The target is cyclic pyranopterin monophosphate synthase from Caulobacter vibrioides.

Target sequence: MSKLTHIDDQGRARMVDVSEKPATAREAVAAGFVRMSAETLALAISGSGRKGDVRAVAELAGVMAAKKTSDLIPLCHPLALSKVEVAVEPADGGLSVTARVKTTGPTGVEMEALTAASVACLTIYDMLKAAEKGMVIEAVRLLEKTGGKSGDWKADQP

Starting nanobody, numbered sequentially along the chain: EVQLVESGGGLVQPGGSLRLSCAASGFPLSIYFMSWVRQAPGKGLEWIGRIIFAGYKNYNPSLKSLVTISRDNSKNTLYLQMNSLRAEDTATYYCAKGSTIPSSPDDLDALEYWGQGTTVTVSS

Predicted structure:
Amino acid sequence: MSKLTHIDDQGRARMVDVSEKPATAREAVAAGFVRMSAETLALAISGSGRKGDVRAVAELAGVMAAKKTSDLIPLCHPLALSKVEVAVEPADGGLSVTARVKTTGPTGVEMEALTAASVACLTIYDMLKAAEKGMVIEAVRLLEKTGGKSGDWKADQP
Amino acid sequence: EVQLVESGGGLVQPGGSLRLSCAASGFPLSIYFMSWVRQAPGKGLEWIGRIIFAGYKNYNPSLKSLVTISRDNSKNTLYLQMNSLRAEDTATYYCAKGSTIPSSPDDLDALEYWGQGTTVTVSS
């Protein structure tokens, strides 16, 4: 039975104490999608806008966001990340985002992966909003994690 | 152990339809990119299309009107529906698994595990 790890006995938010946890290899992959019209997608792929390559900028924004996760998510520990990989690829109906984050540290990197994917999606929206305000950021989720005492996890495990 | 088993191939007449299946085991297919690829006799590999997380898809533009990729997550099975088949669609059809991070849609080098294939013959 899982218990809430960021809530103390009085129901107040608290950071988990990790001072005695060993540093181990940890990895997480998260995803998101920005749904858009075929016309907006074609613009995003062409790179013809004056603001440069939408995909490359969103990938970089996701990388930078992963590194700033503890600044944004109040109870997350700051972690030294050993790898951040963000991929923005076209699909029918929009742009897919995936983010993989690795660390050697006392806590997992699920939030870093989710933050990277989310901010990459926000960056896609920002760069294309003049063409389509009705875009939808959707399907933001964790796909998998490895490492730590809780072990490996994959979404939709059969 | 990762396994992919294609089925549903066989002989079909020109103009006919066929649905291929790919039963996956050892992993949840819904979080990895999965591709269909075919190889006509004496020809190279031709990418047909793929499906990624949450069901988003890409298709080879030359085949887009003839094929539909779908999956059933409860059965961990990928499908390829083919319509209006022609003699030139005679090929061995493979399903293949990539990682959770998609590369370019038609990048066959990114496919980590392949099934043994199922053969479709389009002939009178």

All structures and binding changes described here were predicted computationally, and none was measured.

## Step 1: Ile101Phe + Ser103Gly

In this variant, predicted recognition of the target was about equal to that of the parent, the best design so far. In the binder's CDR3, Ile101 had rested against target Thr98 and Arg100, and the larger phenylalanine also reached Glu85, Ala87 and Ala99. Position 103 only grazed target Glu89 with either residue. The wider contact brought no evident benefit, and the starting design remained the parent.

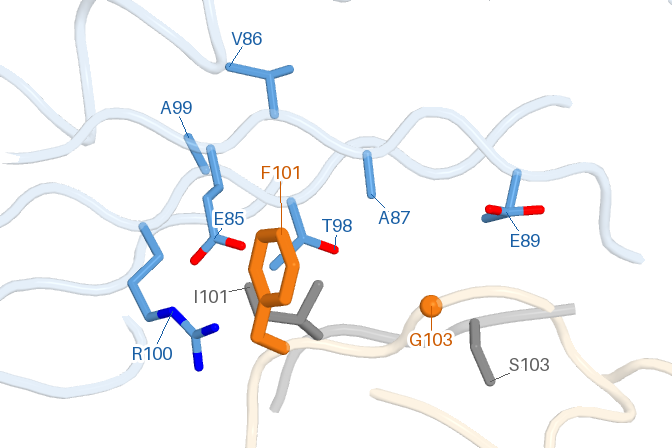
Ile101Phe + Ser103Gly near target Glu85, Glu89, Thr98 and Arg100, with old side chains gray, new ones orange and target residues blue. Each close-up shows one of several predicted models, with close polar atoms joined by dashes; the description keeps to bonds found in a majority of the models.

## Step 2: Ser104Pro

The Ser104Pro variant's affinity was estimated to be lower than the parent's, and the change was dropped. Both serine and proline merely brushed target Glu89, so the contacts did not explain the loss.

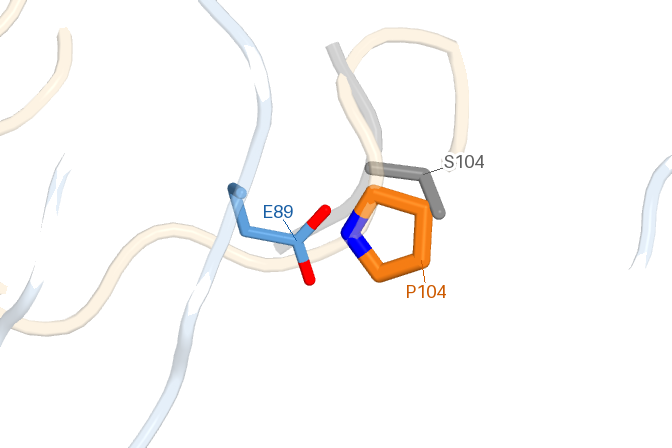
Ser104Pro beside target Glu89.

## Step 3: Pro28Thr + Lys57Thr + Ile101Phe + Ser104Pro

Taken together, these changes were predicted to favor binding, and the variant became the parent. In CDR2, Thr57 kept the backbone-to-backbone hydrogen bond with target Asp92 and added another, as a short hydroxyl side chain can. Phe101 spread across target Glu85 to Ala87 and Thr98 to Arg100, two strands that offer room for a flat ring. In CDR1, Thr28 exchanged proline's packing against target Lys154, Gln157 and Pro158 for a hydrogen bond to Gln157. Pro104 made no lasting contact. No single change could be credited with the gain.

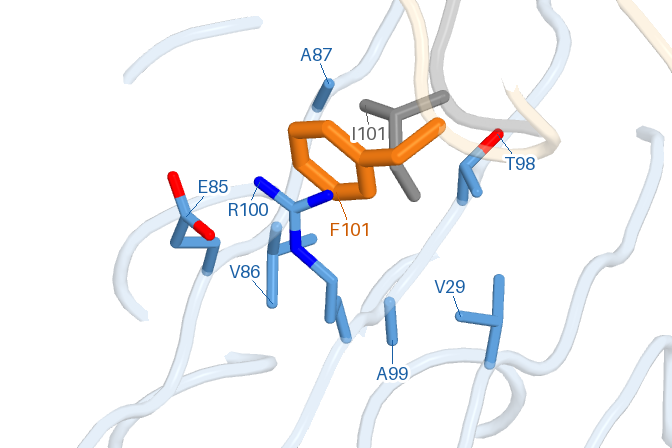
Ile101Phe among target Glu85, Val86, Ala87, Thr98, Ala99 and Arg100.

## Step 4: Thr28Lys + Tyr56Arg + Thr100Pro + Pro102Gly

Modelled recognition in this variant roughly matched that of the parent, which was retained. Arg56 replaced tyrosine's hydrogen bond to target Glu138 with a salt bridge, but sat near the likewise positive target Arg35. Lys28 and Pro100 gave up hydrogen bonds to target Gln157 and Glu144, respectively, while the Gly102 backbone gained one to target Thr98. Gains and losses may have cancelled.

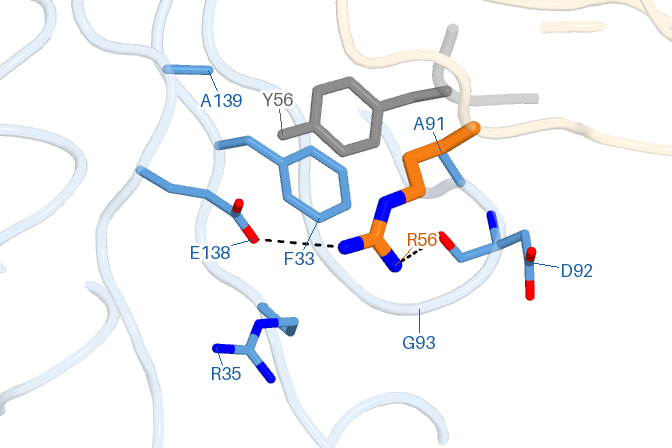
Tyr56Arg near target Phe33, Arg35, Asp92 and Glu138.

## Step 5: Phe33Tyr + Ser103Gly

This variant's affinity was estimated to be close to the parent's. Binder Phe33 had scarcely reached target Thr98, whereas tyrosine, with its added hydroxyl, hydrogen-bonded to it. Gly103 skimmed target Glu89, and binder Pro105 settled against the same residue. These additions made little apparent difference, and the pair was set aside.

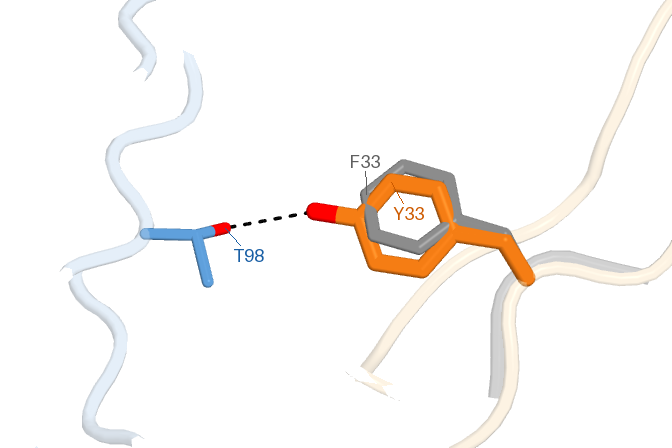
Phe33Tyr beside target Thr98.

## Step 6: Phe33Tyr + Pro102Ala

As a pair, these changes were predicted to favor binding slightly, and both were carried forward. Pro102 had lain against target Ala87, Glu89 and Thr98. Ala102 instead formed a backbone hydrogen bond to Thr98, plausibly through the amide hydrogen that proline lacks. Tyr33 now packed against that threonine too. The contrast with step 5 suggested a role for alanine, though it was not tested alone.

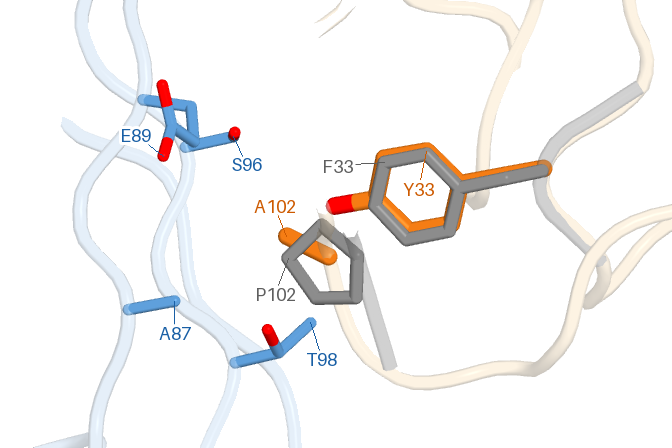
Phe33Tyr + Pro102Ala near target Ala87, Glu89, Ser96 and Thr98.

## Step 7: Ser103Gly

In the Ser103Gly variant, predicted recognition improved, making it the new parent. The contacts offered little explanation: serine had grazed target Glu89, and glycine grazed Ala87 as well, while binder Tyr33 lost its packing against target Thr98. Glycine may have allowed a more relaxed loop conformation. If so, the benefit depended on context, since the pairs containing it in steps 1 and 5, with Pro102 still present, gained nothing.

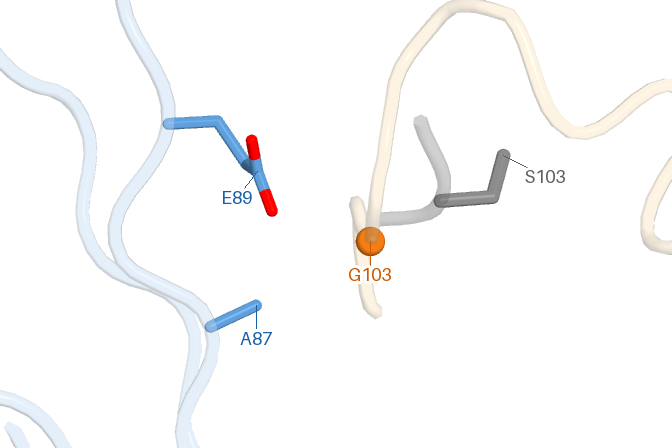
Ser103Gly beside target Ala87 and Glu89.

## Step 8: Thr28His + Ile31Met

This variant's computed affinity fell below the parent's, and it was discarded. Ile31 had nestled among target Leu143, Lys154, Ala155 and Asp156. The longer methionine kept only Ala155, touching Arg141 and Gln157 instead, and binder Ser30 lost its hydrogen bond to target Asp156. His28 lost contacts that were already marginal, so disturbed packing at 31 seemed the likelier cause.

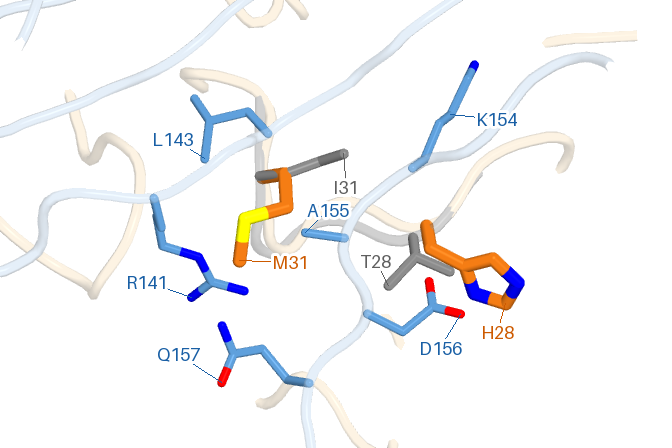
Thr28His + Ile31Met near target Arg141, Leu143 and Lys154 to Gln157.

## Step 9: Thr57Lys + Phe101Ile + Gly103Ser + Leu108Ile

As a group, these changes were predicted to disfavor binding, and none was kept. Lys57 lost the extra hydrogen bond to target Asp92, and Ile101 no longer reached target Val86 or Ala87, although it touched Val29. Ser103 undid the gain of step 7 or at least removed its glycine, while position 108 had no lasting target contact either way. Any of the three reversions could have contributed.

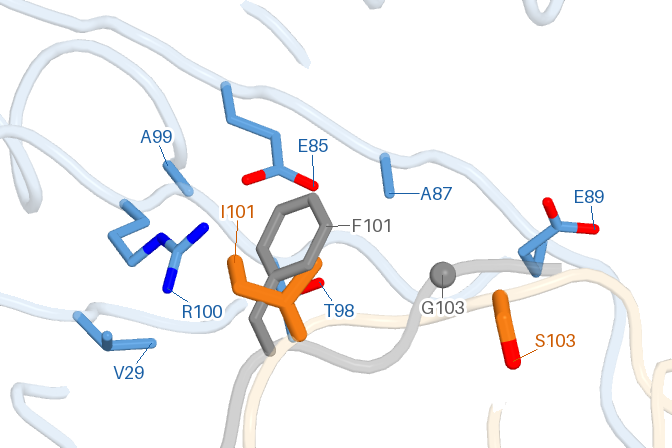
Phe101Ile + Gly103Ser near target Val29, Ala87, Glu89, Thr98 and Arg100.

## Step 10: Ala102Gly

With Ala102Gly, modelled recognition was about the same as in the parent, so alanine stayed. Glycine preserved the backbone hydrogen bond to target Thr98, suggesting that the main chain mattered more here than the methyl group.

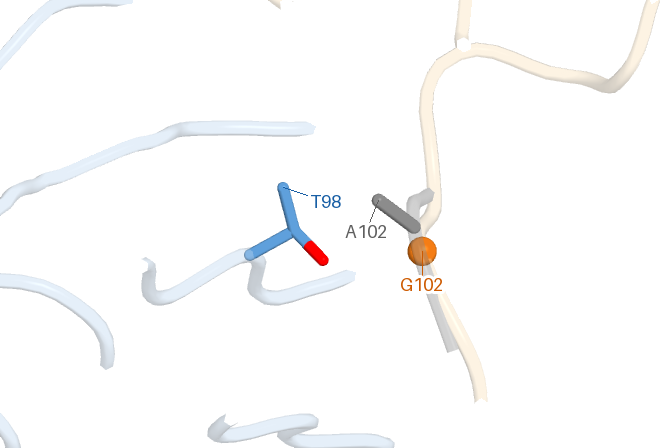
Ala102Gly beside target Thr98.

## Step 11: Ile31Arg + Thr57Lys

This variant's affinity was estimated to be far lower than the parent's, and it was rejected. It could not be placed reliably on the target, leaving its contacts unknown. Arginine may have fitted poorly where the compact Ile31 had met hydrophobic Leu143 and positive Lys154 of the target. Lys57 had also lacked the second hydrogen bond to target Asp92 in earlier designs.

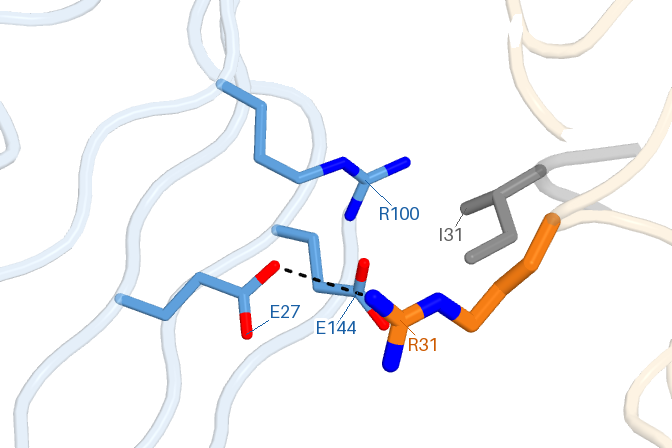
Ile31Arg, with the parent overlaid on the variant's pose, near target Glu27, Arg100 and Glu144.

## Step 12: Tyr32Glu

Taken on its own, Tyr32Glu appeared binding-neutral in the predictions and was not adopted. A salt bridge to target Lys154 replaced tyrosine's hydrogen bond, but the new carboxylate lay near target Glu144. That repulsion, along with the loss of binder Ser30 and Ile31 contacts to target Asp156, may have offset the attraction.

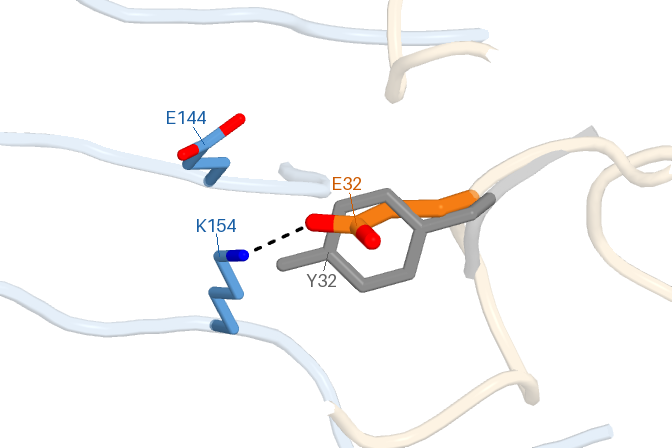
Tyr32Glu near target Glu144 and Lys154.

## Step 13: Gly103Tyr

In the Gly103Tyr variant, predicted recognition was poorer than in the parent, so glycine remained. Despite its size, tyrosine made only glancing contact with target Glu89. Elsewhere some contacts formed and others vanished, including that of binder Phe53 with target Thr98. The result was consistent with position 103 shaping the loop more than gripping the target.

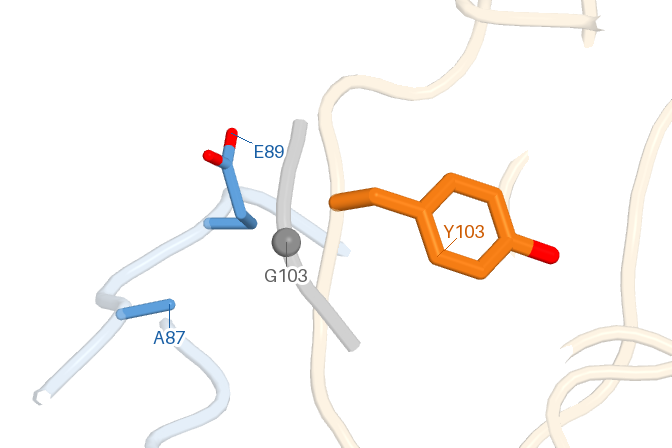
Gly103Tyr beside target Ala87 and Glu89.

## Step 14: Tyr56Leu + Pro105Arg

Estimated affinity for this variant was far below the parent's, and it was abandoned. No dependable binding arrangement emerged. In the parent, Tyr56 had leaned on target Phe33 and hydrogen-bonded to Glu138, while Pro105 lay against target Glu89. Leucine's side chain cannot make that bond, and arginine may have loosened the loop, but their effects could not be separated.

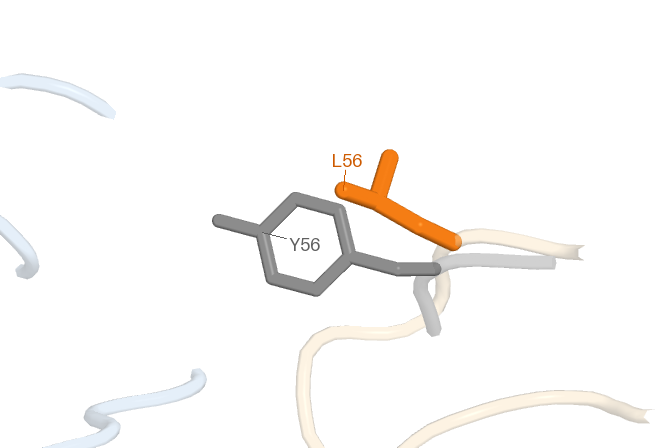
Tyr56Leu, with the parent overlaid on the variant's pose and no target residue near enough to draw.

## Step 15: Thr100Lys + Phe101Asp

Together, these changes were predicted to disfavor binding strongly, and the parent stood. The variant's position on the target was uncertain. Binder Thr100 had packed against target Val29, Leu143 and Glu144, hydrogen-bonding to the last, and lysine may have been too long for that site. Asp101 replaced a broad ring with a small negative group, probably a poor match for a patch that includes target Glu85.

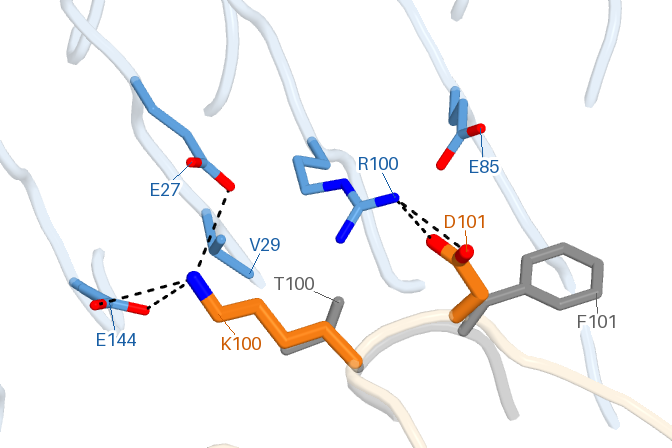
Thr100Lys + Phe101Asp, with the parent overlaid on the variant's pose, near target Val29, Glu85, Arg100 and Glu144.

## The resulting design

The best design came from step 7 and was predicted to bind far better than the start. It carried Pro28Thr + Phe33Tyr + Lys57Thr + Ile101Phe + Pro102Ala + Ser103Gly + Ser104Pro.

Final sequence: EVQLVESGGGLVQPGGSLRLSCAASGFTLSIYYMSWVRQAPGKGLEWIGRIIFAGYTNYNPSLKSLVTISRDNSKNTLYLQMNSLRAEDTATYYCAKGSTFAGPPDDLDALEYWGQGTTVTVSS

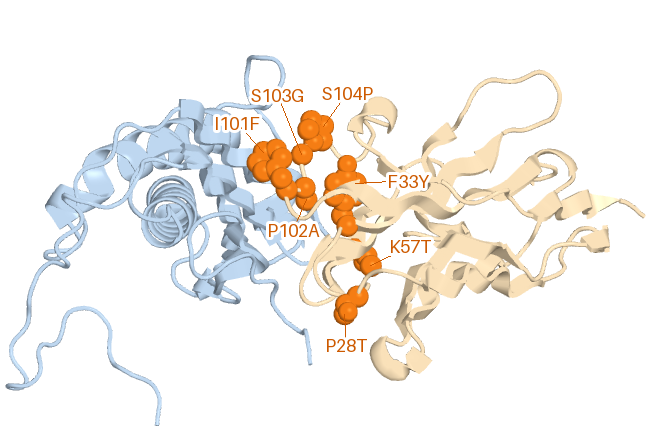
The final complex, with the target pale blue, the binder pale orange and side chains that differ from the start as orange spheres.

The predictions favor a binder that covers the target's strands with hydrophobic side chains and supports them with hydrogen bonds. Ile31 packs against target Leu143 and Lys154 to Asp156, Phe101 spans the strands around target Ala87 and Thr98, and Phe53, never varied, covers target Ala31, Gly32 and their neighbors. Hydroxyl-bearing residues suit the charged groups: binder Ser30, Tyr32, Tyr56, Thr57 and Thr100 pair with target Asp156, Lys154, Glu138, Asp92 and Glu144, respectively. In CDR3, the predictions favor a small residue with a free backbone amide at 102, followed by glycine at 103, the only gain traced to a single change.

They argue against bulk at 103 and, on the weaker evidence of combined changes, against long side chains at 31, charges at 100 and 101, and replacing Tyr56 and Pro105 together. New salt bridges offered no predicted advantage where a like charge sat nearby.